# Substitutions in a nanobody designed against calmodulin

The target was calmodulin from *Entamoeba histolytica*.

Target sequence: MTEEELRQVFDIFAFEGTDYITTVSLKRVMTTLGEKLTNEEINAMIKEADTDKDGKISFEEFKRVVTSE

Starting nanobody, numbered sequentially along the chain: EVQLVESGGGLVQTGGSLRLSCTASGSLFRVNPMGWYRQVPGTQYELVAGIPFLDFKKYEDSVKGRFTISRDNAKNTLYLQMNSLKPEDTGMYYCAGTDVDTPLTSWGQGTQVTVSS

All structures and binding effects described here were computed, and none were measured.

## 1. F56T

The CDR2 substitution F56T ranked worse than the starting design, which remained the incumbent. The phenylalanine had rested against A44 and M45 on a target helix. The mutant could not be placed reliably on the target, so its contacts were unknown, but threonine was probably too short to cover the same surface.

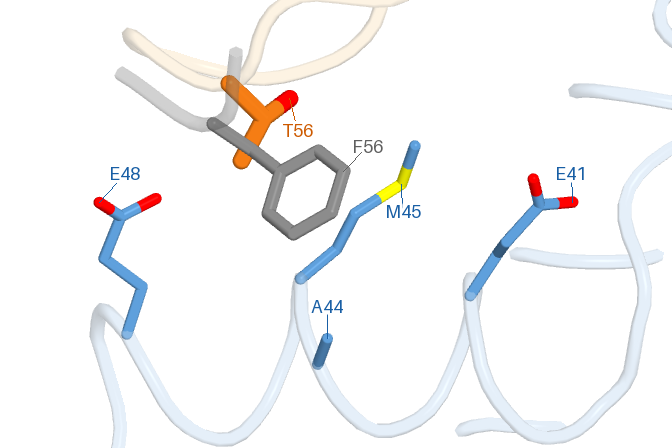
F56T beside target E41, A44, M45 and E48, with the old side chain in gray, the new one in orange and target residues in blue. These views use one predicted model apiece and draw its polar contacts as dashes; the discussion ignores those that don't recur across predictions.

## 2. V31Q

With V31Q in CDR1, the nanobody ranked far worse. Its valine had nestled against two target valines, V9 and V66, and no trustworthy pose emerged for the mutant. A longer side chain ending in a polar amide was presumably a poor match for that hydrophobic patch.

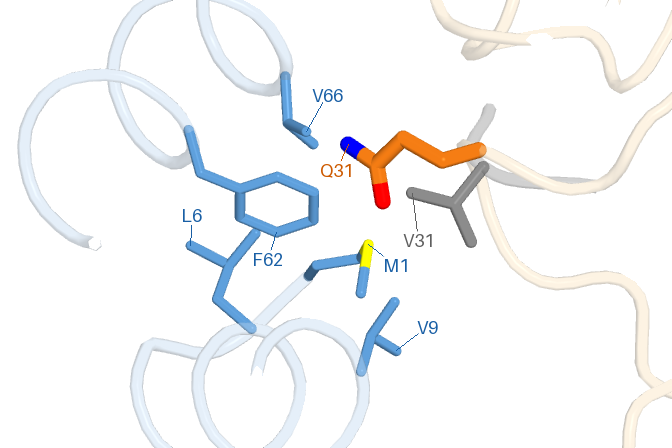
V31Q laid onto the earlier design's pose, with target M1, L6, V9, F62 and V66.

## 3. P103A

P103A, in CDR3, ranked better and became the incumbent. Proline had only grazed target L33, and alanine made similarly faint contact with T32 and L33. Elsewhere, binder R30 lost its hydrogen bond to the backbone of target S68. These contacts did not explain the gain, though removing proline's backbone constraint may have let the loop settle more comfortably.

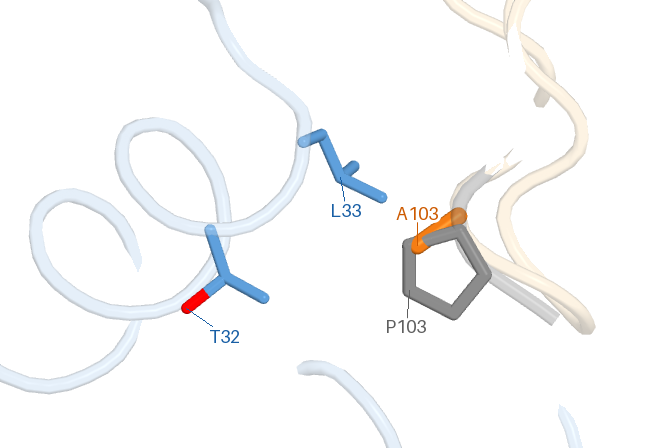
P103A with target T32 and L33.

## 4. T98I

The CDR3 mutant T98I ranked worse than the new incumbent. Isoleucine kept threonine's contact with target L33 and reached E35 as well, but binder P52 lost its own packing against E35. The larger, nonpolar side chain may have disturbed an acidic residue that was already well accommodated.

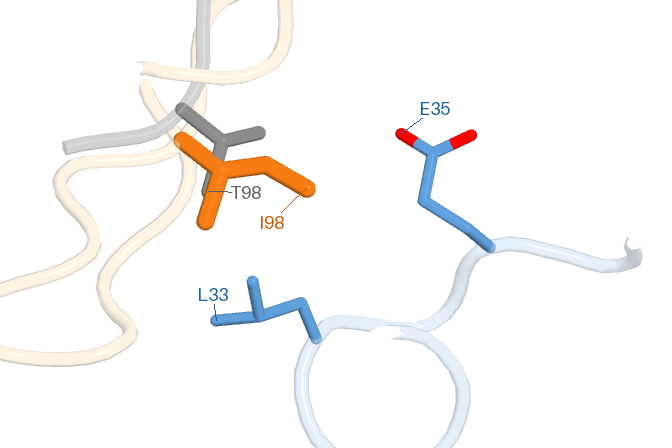
T98I alongside target L33 and E35.

## 5. F56Y

F56Y in CDR2 left the ranking about the same, and phenylalanine was retained. In the incumbent its ring lay along target E41, A44, M45 and E48. Tyrosine covered the same residues, and its backbone made a hydrogen bond to E48. Set beside the threonine result, this suggested that the aromatic ring mattered and the hydroxyl was merely tolerated.

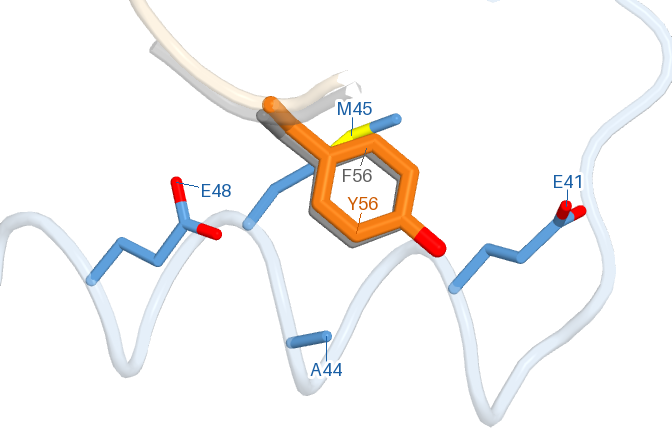
F56Y with target E41, A44, M45 and E48.

## 6. D101R

Reversing a CDR3 charge with D101R gave a mutant that ranked better, so the incumbent now carried both P103A and D101R. Aspartate had scarcely reached target I12, whereas arginine packed against it. Binder V31 also gained contact with target M1, and binder V100 with target V9.

Arginine's long aliphatic stem probably suited the isoleucine better than a short carboxylate did. Its positive charge may also have helped near this acidic target, although no new salt bridge appeared.

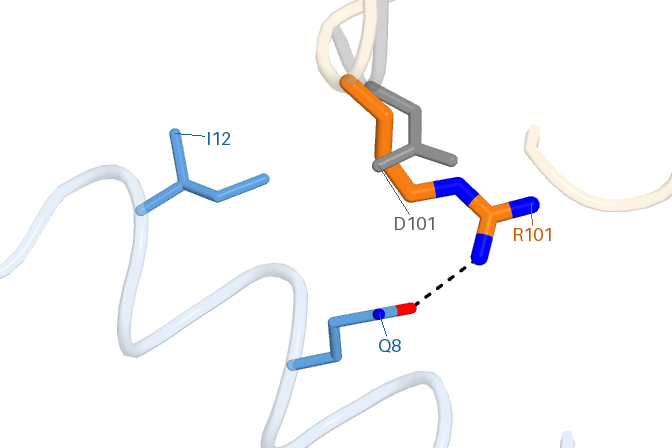
D101R beside target Q8 and I12.

## 7. P33Y

In CDR1, P33Y ranked worse. The proline had lain against target L33 and E35. Tyrosine kept the E35 contact and added a hydrogen bond to it, but let go of L33, while binder P52 came away from target E35 and L37. The new polar contact apparently did not make up for packing lost in both binder loops.

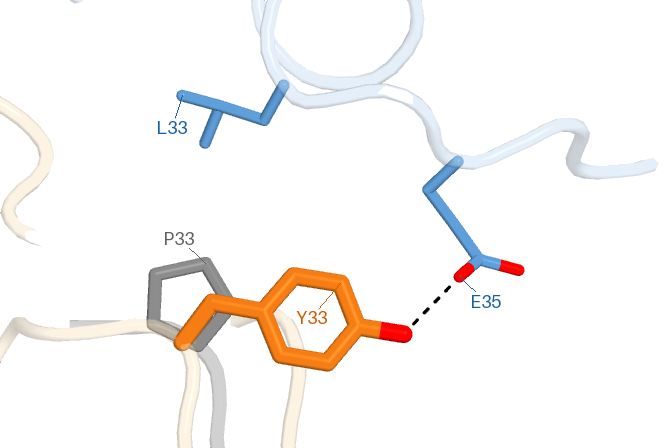
P33Y with target L33 and E35.

## 8. V31Y

Placing an aromatic ring in CDR1 through V31Y made the design rank worse. Tyrosine touched the same target residues as valine, M1, V9 and V66, while binder V100 lost its contact with target V9. The extra bulk thus found no new partner and may have crowded the surface shared by CDR1 and CDR3.

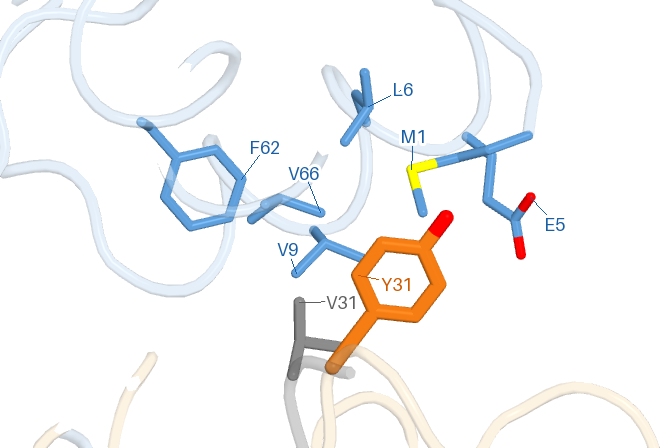
V31Y among target M1, E5, L6, V9, F62 and V66.

## 9. A103K

The CDR3 mutant A103K ranked about level with the incumbent, so alanine stayed. Lysine lay against target T32 and L33, which alanine had only brushed, yet the closer contact brought no clear benefit. That two such different side chains performed alike supported the idea that the earlier gain came from removing proline.

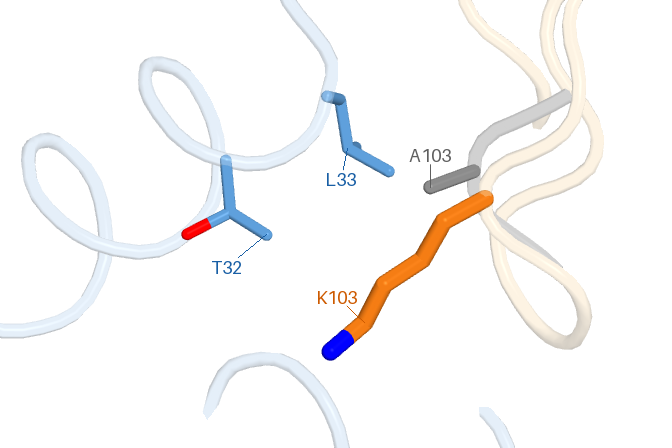
A103K next to target T32 and L33.

## 10. K58H

K58H, in CDR2, ranked worse. Lysine had formed a salt bridge with target E41, hydrogen-bonded to the backbone of K36 and leaned on L37. Histidine managed only a hydrogen bond to E41. Being shorter and mostly uncharged at neutral pH, it probably could neither span these target residues nor complement the glutamate as well.

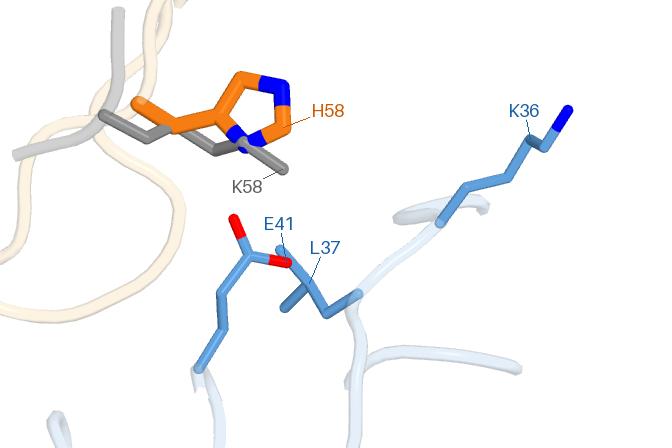
K58H with target K36, L37 and E41.

## 11. V31F

The nanobody also ranked worse with V31F in CDR1. Phenylalanine retained valine's contacts with target M1, V9 and V66 and extended to L6 and F62. However, binder R30 lost both its hydrogen bond to the target V65 backbone and its packing on V66, and binder L54 parted from V65. As with tyrosine, a large ring seemed to fit here only at the expense of neighboring contacts.

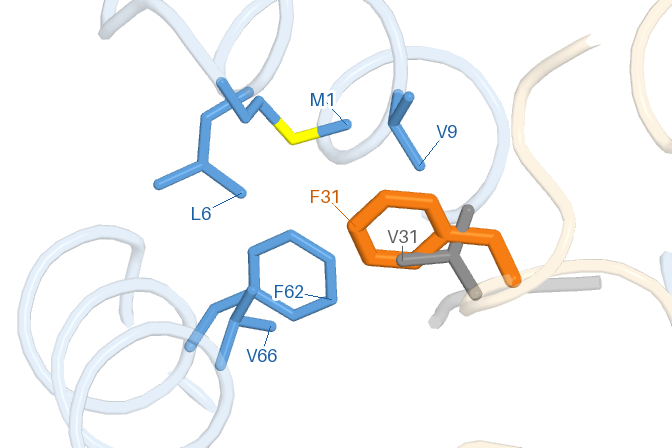
V31F among target M1, L6, V9, F62 and V66.

## 12. F56K

Exchanging a CDR2 ring for a flexible, charged chain, F56K ranked worse. Phenylalanine had covered target E41, A44, M45 and E48, and in this incumbent its backbone hydrogen-bonded to E48. Lysine kept only M45 and formed no salt bridge with either glutamate. Binder F53 also lost contact with target I57. Despite its acidic residues, this helix face appeared to prefer a broad aromatic surface.

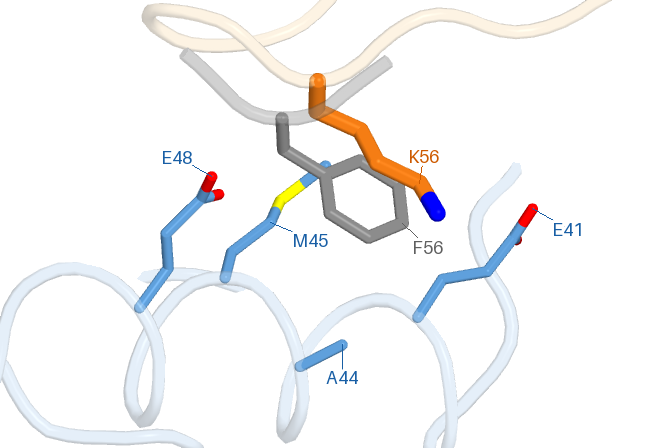
F56K beside target E41, A44, M45 and E48.

## 13. P52S

The mutant carrying P52S in CDR2 ranked worse. Proline's packing against target E35, L37 and M45 gave way to a hydrogen bond from serine to E35. Binder P33 lost target L33 and E35, while binder F53 traded target I57 for I21 and F62. The spread of these changes suggested that proline both supplied nonpolar surface and held its neighbors in position.

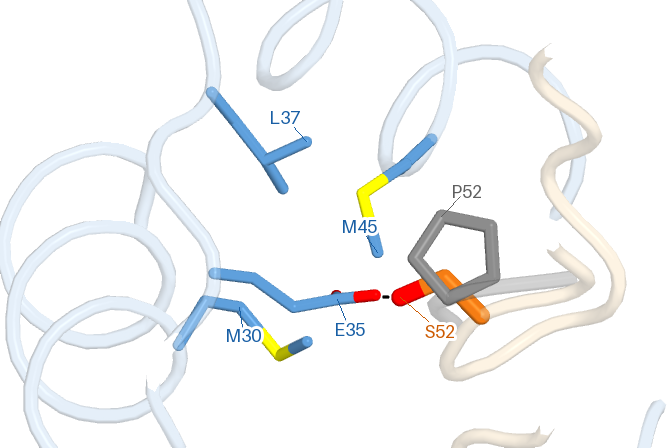
P52S with target M30, E35, L37 and M45.

## 14. L54V

Shortened by L54V, a CDR2 side chain gave a design that ranked worse. Leucine had reached both F62 and V65 on the target's last helix, but valine reached only V65. Binder F53 picked up contact with F62, evidently without compensating. Hydrophobic character alone seemed insufficient without leucine's length and shape.

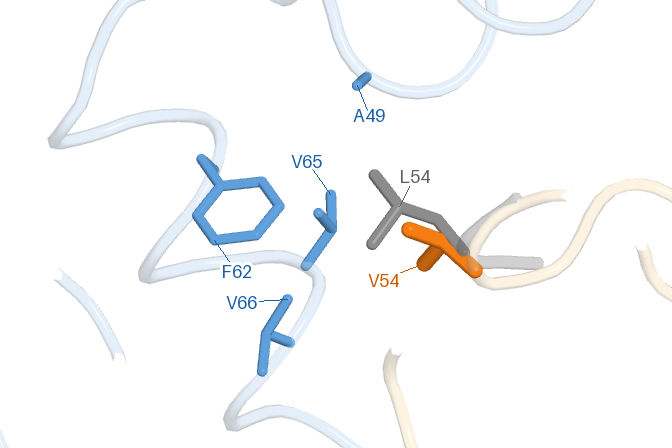
L54V near target A49, F62, V65 and V66.

## 15. F53I

F53I, also in CDR2, ranked far worse. Phenylalanine had occupied a hydrophobic pocket formed by target F13, L26, M30, M45 and I57. Isoleucine held on to F13 and the methionines but fell short of L26 and I57. Binder F56 also lost its packing on target E41 and its backbone hydrogen bond to E48. The smaller, branched side chain probably left the pocket underfilled and unsettled the adjoining loop.

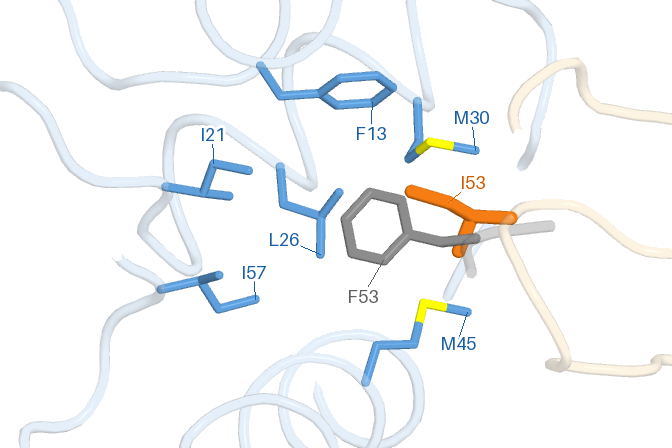
F53I among target F13, I21, L26, M30, M45 and I57.

## 16. L54Y

With the CDR2 substitution L54Y, the design ranked far worse. Tyrosine, like valine, kept target V65 but lost F62. Binder R30 shifted its hydrogen bond from the backbone of target V65 to that of T67, where it also packed. Since both a smaller and a larger residue fared worse, the site seemed to select for leucine's shape, with tyrosine's hydroxyl a possible further liability.

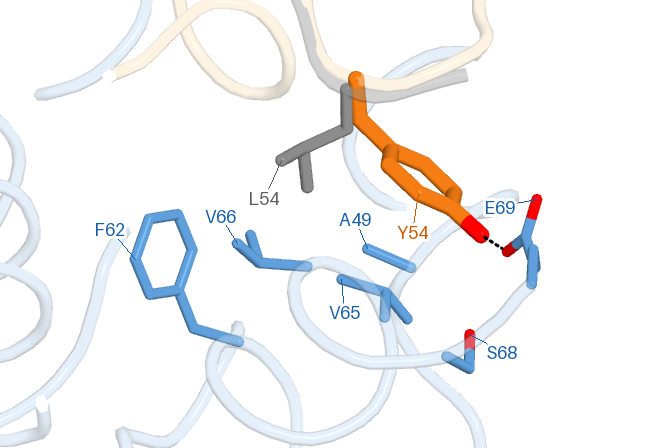
L54Y with target A49, F62, V65, V66, S68 and E69.

## 17. R30L

R30L in CDR1 ranked worse, leaving the incumbent unchanged. Leucine preserved arginine's packing on target V66, but its side chain could not hydrogen-bond to the V65 backbone. Farther away, binder F56 lost its backbone hydrogen bond to target E48, and binder V100 lost target V9. Arginine probably tethered CDR1 to the end of the target helix, where backbone carbonyls tend to welcome a positive donor.

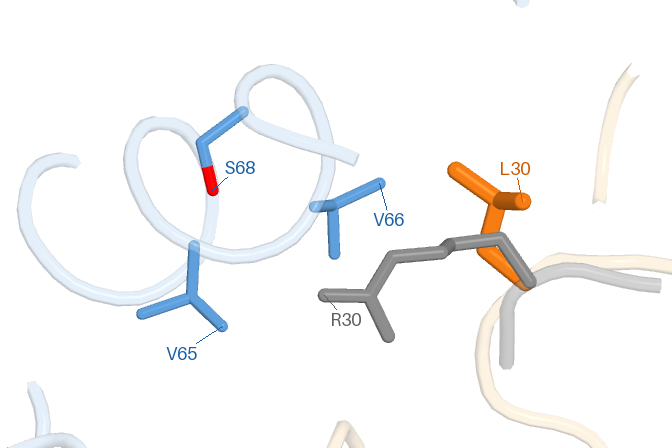
R30L beside target V65, V66 and S68.

## The final design and what the predictions favored

The best design was the incumbent from mutant 6, carrying P103A and D101R. It ranked far better than the starting nanobody, and its interface was predicted with moderate confidence.

Final sequence: EVQLVESGGGLVQTGGSLRLSCTASGSLFRVNPMGWYRQVPGTQYELVAGIPFLDFKKYEDSVKGRFTISRDNAKNTLYLQMNSLKPEDTGMYYCAGTDVRTALTSWGQGTQVTVSS

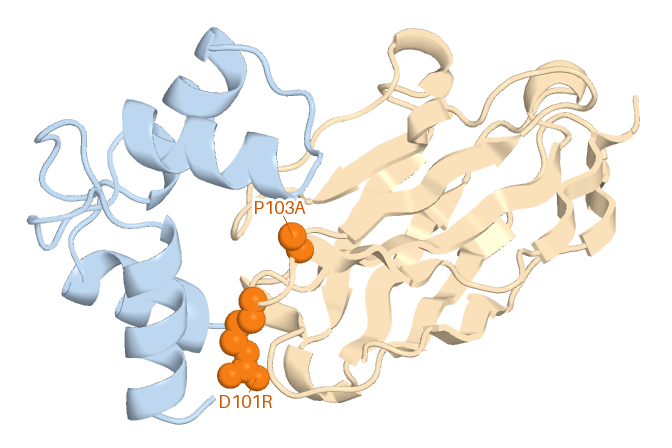
The whole final complex, with the target in pale blue, the binder in pale orange and the side chains changed by D101R and P103A as orange spheres.

Predicted binding rested largely on a hydrophobic stretch of the binder's CDR2. The predictions favored phenylalanine at 53 for the methionine-lined pocket, leucine at 54 against target F62 and V65, proline at 52, and either phenylalanine or tyrosine at 56. In CDR1 they favored a compact, nonpolar valine at 31 and proline at 33.

Around that core, long basic side chains were preferred at particular binder positions: R30 for the target V65 backbone, K58 for target E41, and R101 for target I12. Both improvements arose in CDR3, where the original residues had made little contact. Position 103 accepted alanine or lysine in place of proline, while 98 did better with threonine than isoleucine.

The predictions argued against adding bulk or polarity at binder position 31, resizing 54, or giving up the rings at 53 and 56. They also disfavored substitutions that gained a hydrogen bond or extra local contact while pulling neighboring residues off the target's hydrophobic surface.